Scientist: The target is a bacterial adenosylmethionine decarboxylase, an enzyme of polyamine synthesis.

Its sequence: MREKCRVETRRRQVVVRHLAAKLMGCPPTLLNDPDAVSSVLDRVTEVVQMTFLERVSHRFSPQGVSVVYLLAESHIAVHTWPECGMVDIEIVTCNPESDVMAGLQEAMRLFSASECDHRVWVFTHDY

The starting 65-residue minibinder: NRMRMYPIKGKKGKFALIINYDEDGKATAEIFETTKKGSKKIEEIDKPLTDEDIEKLKLEIKEKN

Predicted starting complex, target first:
Amino acid sequence: MREKCRVETRRRQVVVRHLAAKLMGCPPTLLNDPDAVSSVLDRVTEVVQMTFLERVSHRFSPQGVSVVYLLAESHIAVHTWPECGMVDIEIVTCNPESDVMAGLQEAMRLFSASECDHRVWVFTHDY
Amino acid sequence: NRMRMYPIKGKKGKFALIINYDEDGKATAEIFETTKKGSKKIEEIDKPLTDEDIEKLKLEIKEKN
Repeated sequence: MREKCRVETRRRQVVVRHLAAKLMGCPPTLLNDPDAVSSVLDRVTEVVQMTFLERVSHRFSPQGVSVVYLLAESHIAVHTWPECGMVDIEIVTCNPESDVMAGLQEAMRLFSASECDHRVWVFTHDY
Repeated sequence: NRMRMYPIKGKKGKFALIINYDEDGKATAEIFETTKKGSKKIEEIDKPLTDEDIEKLKLEIKEKN
């Protein structure tokens, strides 16, 4: 059980929120730069109030970047397609204070996305 | 669910108009002011918006600030 998840004394509950989104219309300038993508994830992590632990990143040939942040509250992952201005992002959190929609909006702003398609799932486990 | 983000440069500030679409295509809006510290929501429009309403909002945001 993650230490950052909220536990109520009368009822024990784990709630995990998953956001997945496809960002579209992103100018390619940042999308092939792992450090620029990591800077976006630093800001998104701050907006969703999660705690950074570790990251991994990879730049593909001929282009495209993946960055995954391991966070105390779960993770944020980004995969870019500079060739079509697309960014795939996942935000997963067990922190009830994490506003995943605010995180998505910040990612859209920093990637200069014009549009996204998104979904949110909430899973609850009582114990 | 679809979301569109329109950056709008006012005379004295920078803004984002966010249009949220539900499954039926009904559009609602949020307006954010962009500062060096981040974004702050300054207005929320819950009523359904037409494409004409959205274009009017873009102009109003630009002229207001």

Where does it sit?

Colleague: Against a target helix bearing Q105, M108 and R109, and alongside target strand S114 to R119. The binder's first strand pairs with that strand through backbone hydrogen bonds. All structures and outcomes here are computed, not measured.

Scientist: What does replacing binder M5->F do?

Colleague: Predicted binding is about unchanged. The ring keeps methionine's contacts with target M108 and R109 and the backbone bond to S114, but leaves Q105. Binder R4 also loses its salt bridge to target E115.

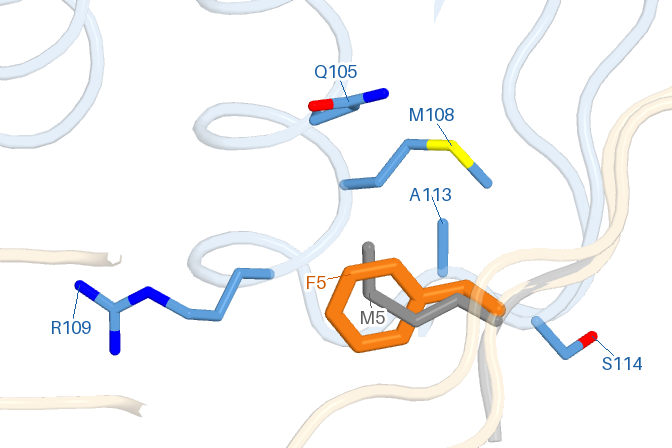
M5->F near target Q105, M108 and R109, with the old side chain gray, the new one orange and the target blue. Only one of the repeated predictions is pictured each time, with dashes for its possible hydrogen bonds; the text counts only contacts that most of the models share.

Scientist: And binder M3->I?

Colleague: That is expected to hurt badly. Isoleucine still touches target M108 and C116 but trades Q105 for H118. A side chain that branches close to the backbone may fit less well here than flexible methionine.

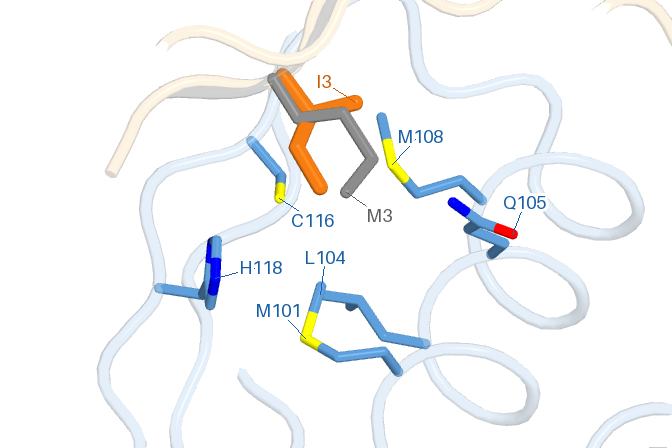
M3->I among target Q105, M108, C116 and H118.

Scientist: What about binder R4->Q?

Colleague: It comes out level in the prediction. Glutamine rests against target E115 without arginine's salt bridge, and binder T34 leaves target R109. That charge pair seems dispensable.

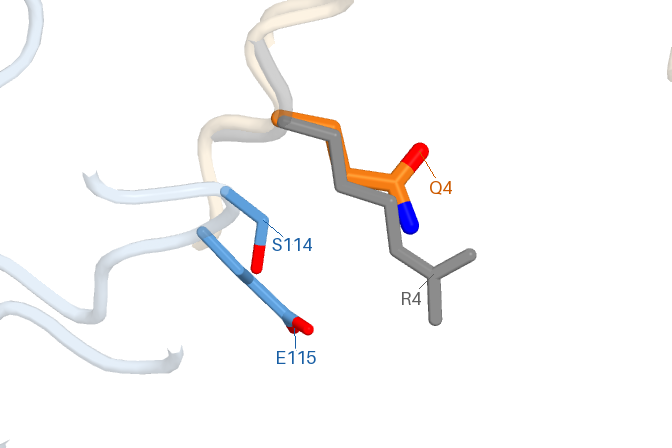
R4->Q beside target S114 and E115.

Scientist: Binder R2->Y together with E30->S?

Colleague: That variant is a far poorer predicted binder. It removes R2's salt bridge to target E115 and the glutamate that hydrogen-bonds to target Q105. It has no reliable placement on the target, and either replacement could be responsible.

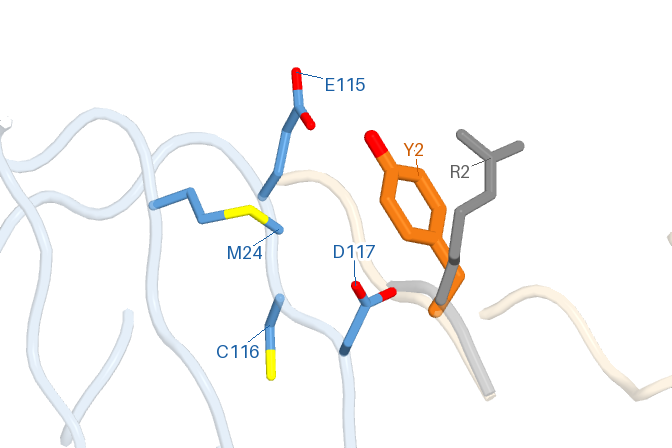
R2->Y near target M24, E115 and D117.

Scientist: How does R4->Y with K37->R fare?

Colleague: It comes out far behind in the prediction. Binder R4 lies against target E115, while K37, in a binder loop, only grazes target R43. The variant's position is too uncertain to read new contacts or separate the two effects.

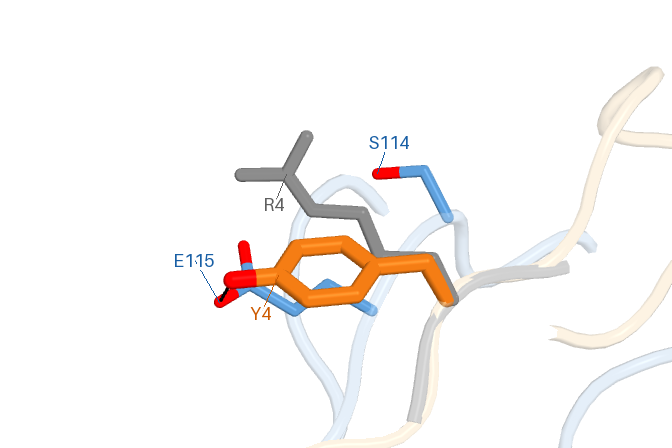
R4->Y beside target S114 and E115.

Scientist: Suppose binder M5->F comes with E30->P.

Colleague: The pair is predicted to impair binding. F5 behaves as before, while proline, on the binder's third strand, loses the hydrogen bond to target Q105. Since M5->F alone is neutral, proline is the likelier cause, and it also suits strands poorly.

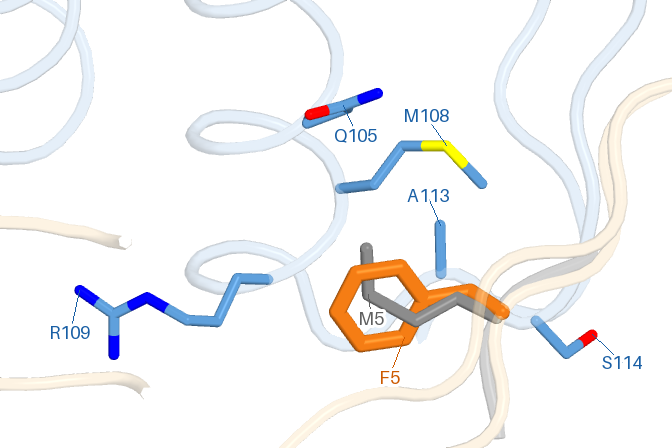
M5->F near target M108, R109 and S114.

Scientist: And E30->T alone?

Colleague: It is expected to hurt. Threonine makes no lasting target contact, and binder M5 also slips off Q105. Threonine suits strands, so glutamate's longer reach to target Q105 is probably what matters.

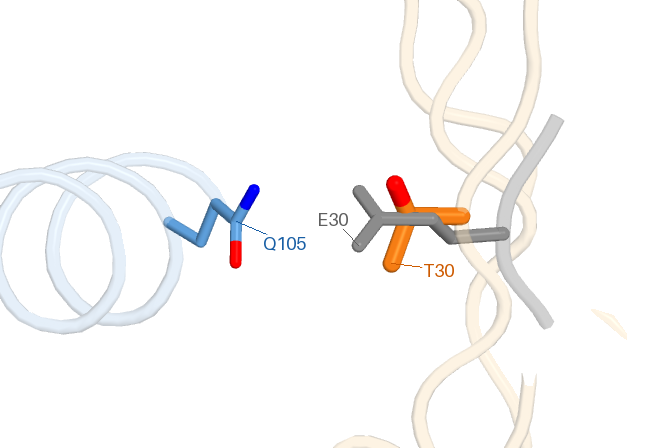
E30->T near target Q105.

Scientist: What happens with binder R2->M and F32->W?

Colleague: They come out behind in the prediction. M2 exchanges the salt bridge for packing against target M24, E115 and C116, and W32 lies on Q105 as phenylalanine does. Either the lost charge or the bigger ring could be the cost.

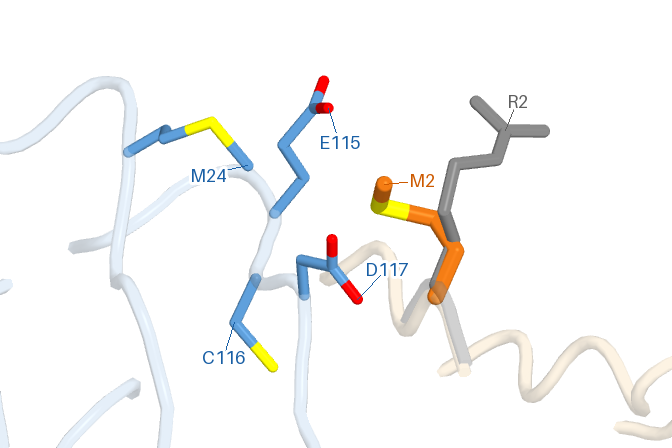
R2->M among target M24, E115 and C116.

Scientist: What about I18->F, on the binder's second strand?

Colleague: It is predicted to improve binding greatly and becomes the current lead. Isoleucine touches only target Q105, whereas the ring also reaches M108, plausibly filling out a hydrophobic cluster. Binder M3 gains target L104, M5 shifts from Q105 and R109 to S112, and binder S39 gains a hydrogen bond to target E106.

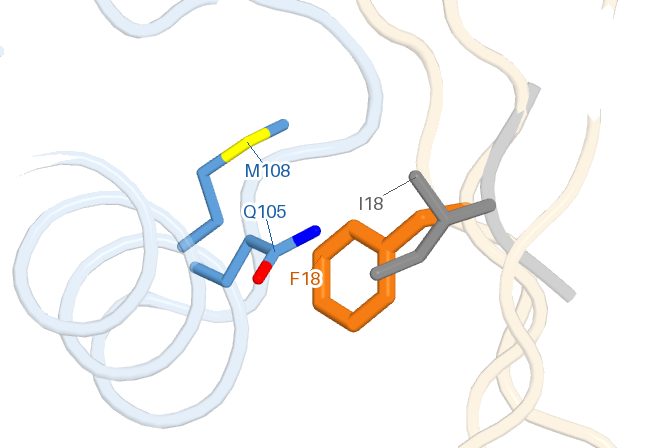
I18->F beside target Q105 and M108.

Scientist: From there, M5->L with F18->I?

Colleague: That is a much poorer predicted binder. Binder position 18 loses target M108, L5 loses S112, and the S39 bond to E106 goes. Reversing the phenylalanine probably explains much of it, leaving leucine's share unknown.

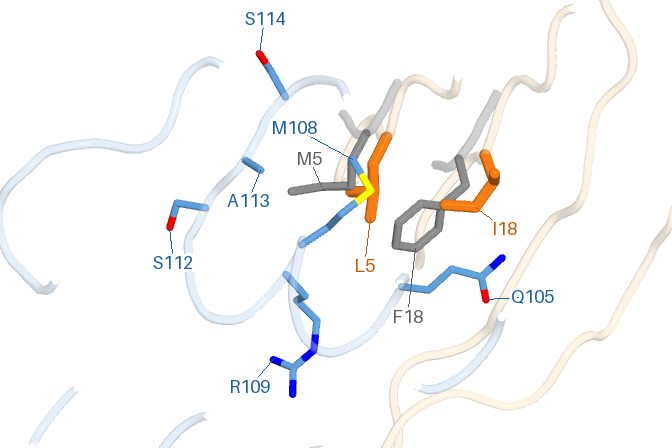
M5->L and F18->I near target Q105, M108 and S112.

Scientist: And binder F18->T?

Colleague: It comes out behind the current lead in the prediction. Threonine hydrogen-bonds to target Q105 but misses M108, and binder M3 loses L104 and Q105. The polar bond apparently cannot make up for the ring's packing.

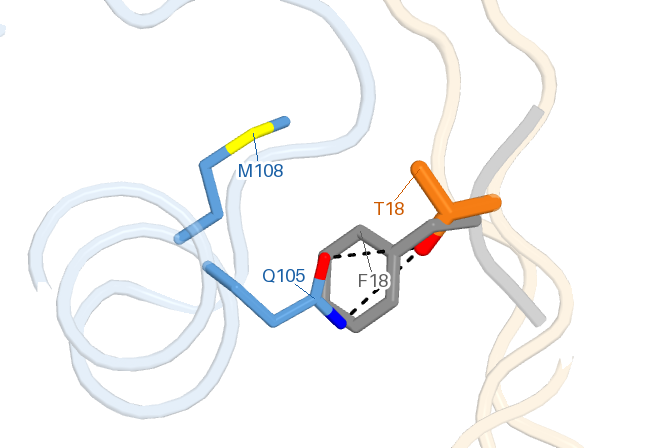
F18->T beside target Q105 and M108.

Scientist: How does M5->F do with F18 present?

Colleague: Predicted binding stays about the same. The ring keeps target M108 and trades S112 for R109, while binder S39 loses its bond to E106. The current lead keeps methionine.

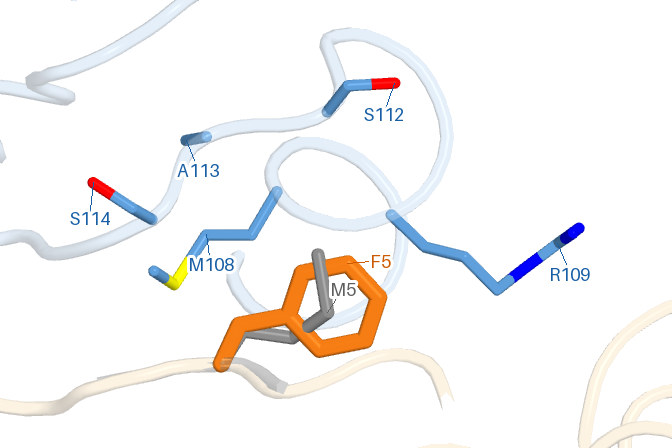
M5->F near target M108, R109 and S112.

Scientist: Binder M3->Y with M5->Q?

Colleague: They are expected to hurt severely, and no dependable pose emerges. In the current lead, M3 nestles among target M101, L104, Q105, M108 and C116, and M5 covers M108 and S112. Extra bulk, extra polarity or both may disrupt this largely hydrophobic patch.

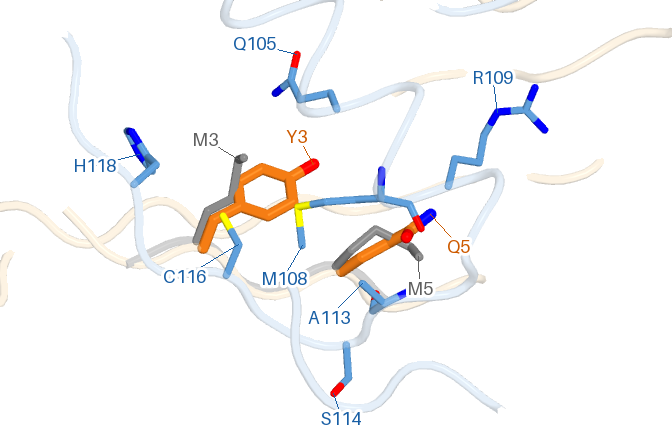
M3->Y and M5->Q laid onto the earlier pose, near target Q105, M108 and C116.

Scientist: What about M3->F by itself?

Colleague: It is predicted to impair binding sharply, with no trustworthy placement. Phenylalanine is hydrophobic too, so shape is the likely issue: a rigid ring may not fit where methionine bends between the target's helix and strand.

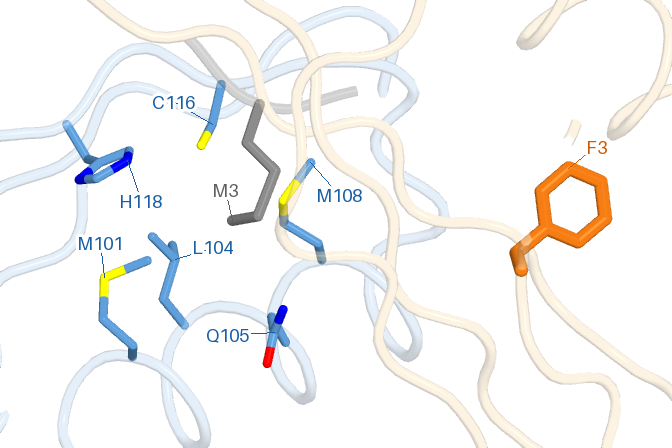
M3->F laid onto the earlier pose, among target M101, L104, M108 and C116.

Scientist: And K37->Q in the binder's loop?

Colleague: It makes no real difference in the prediction. Both side chains merely brush target R43. The S39 bond to target E106 disappears without evident cost, and the current lead stands.

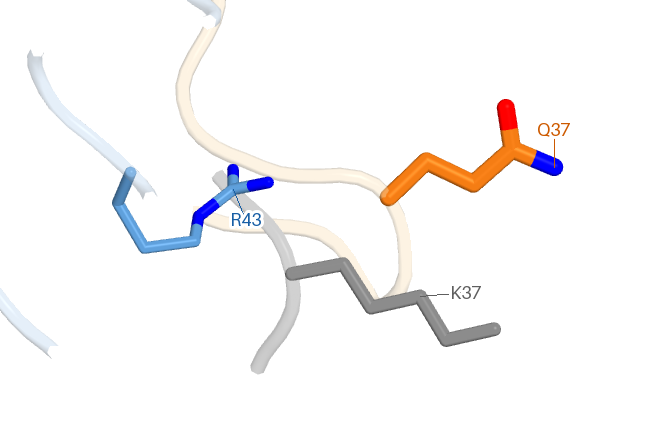
K37->Q near target R43.

Scientist: What does binder M3->Y do alone?

Colleague: It comes out far behind in the prediction, again without a credible pose. Tyrosine is therefore disruptive even with M5 intact, consistent with rings fitting poorly between target L104, M108 and C116.

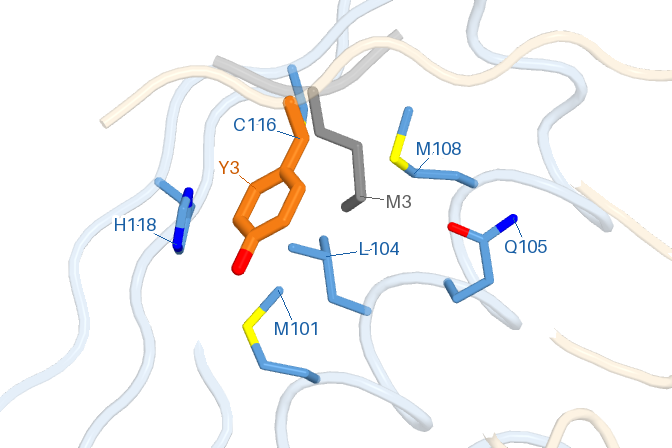
M3->Y among target L104, M108 and C116.

Scientist: Binder R4->K together with S39->A?

Colleague: That is a better predicted binder, and both replacements carry forward into the current lead. K4 rests on target E115 as arginine does. A39, on the fourth strand, gives up the E106 bond but stays against target R109, which gains packing from binder A16 and a hydrogen bond from G38's backbone. A closer fit around R109 may explain the gain, though neither replacement is tested alone.

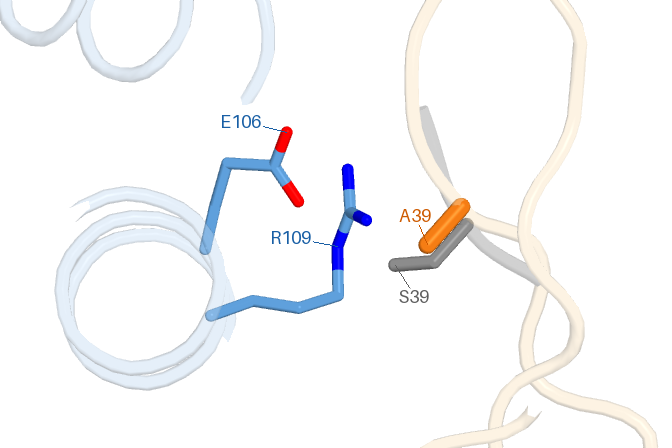
S39->A beside target E106 and R109.

Scientist: And M5->F on that design?

Colleague: Here it is expected to hurt. The ring again trades target S112 for R109, but binder A16, G38 and A39 all lose their R109 contacts. It seems to compete for that arginine, which costs more once those contacts exist.

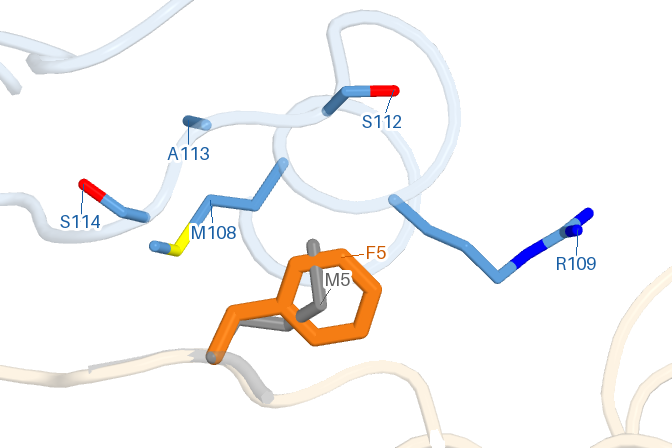
M5->F near target M108, R109 and S112.

Scientist: Which design is best overall?

Colleague: The one carrying I18->F, R4->K and S39->A. It is a far better predicted binder than the start, with a confidently modelled interface.

Its sequence: NRMKMYPIKGKKGKFALFINYDEDGKATAEIFETTKKGAKKIEEIDKPLTDEDIEKLKLEIKEKN

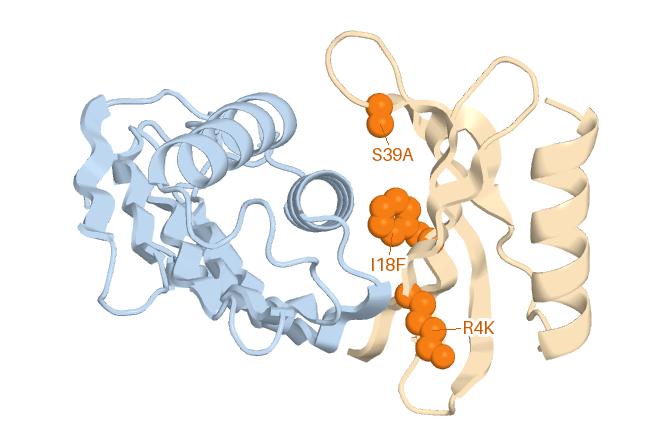
The final complex, with the target pale blue, the binder pale orange and the changed side chains as orange spheres.

Scientist: So what does this target want from a binder?

Colleague: The predictions favor a strand whose positions 1, 3 and 5 pair with the backbone of target H118, C116 and S114, plus hydrophobic cover for M108. That means flexible methionine at binder position 3, phenylalanine at 18, and methionine at 5, where a ring brings no gain. They favor glutamate at 30 reaching target Q105 and, more tentatively, R2 paired with target E115, F32 on Q105 and small residues around R109. Position 4 accepts lysine or glutamine, and 37 accepts glutamine. The things to avoid are rings or isoleucine at 3, smaller residues at 18, and threonine or proline at 30.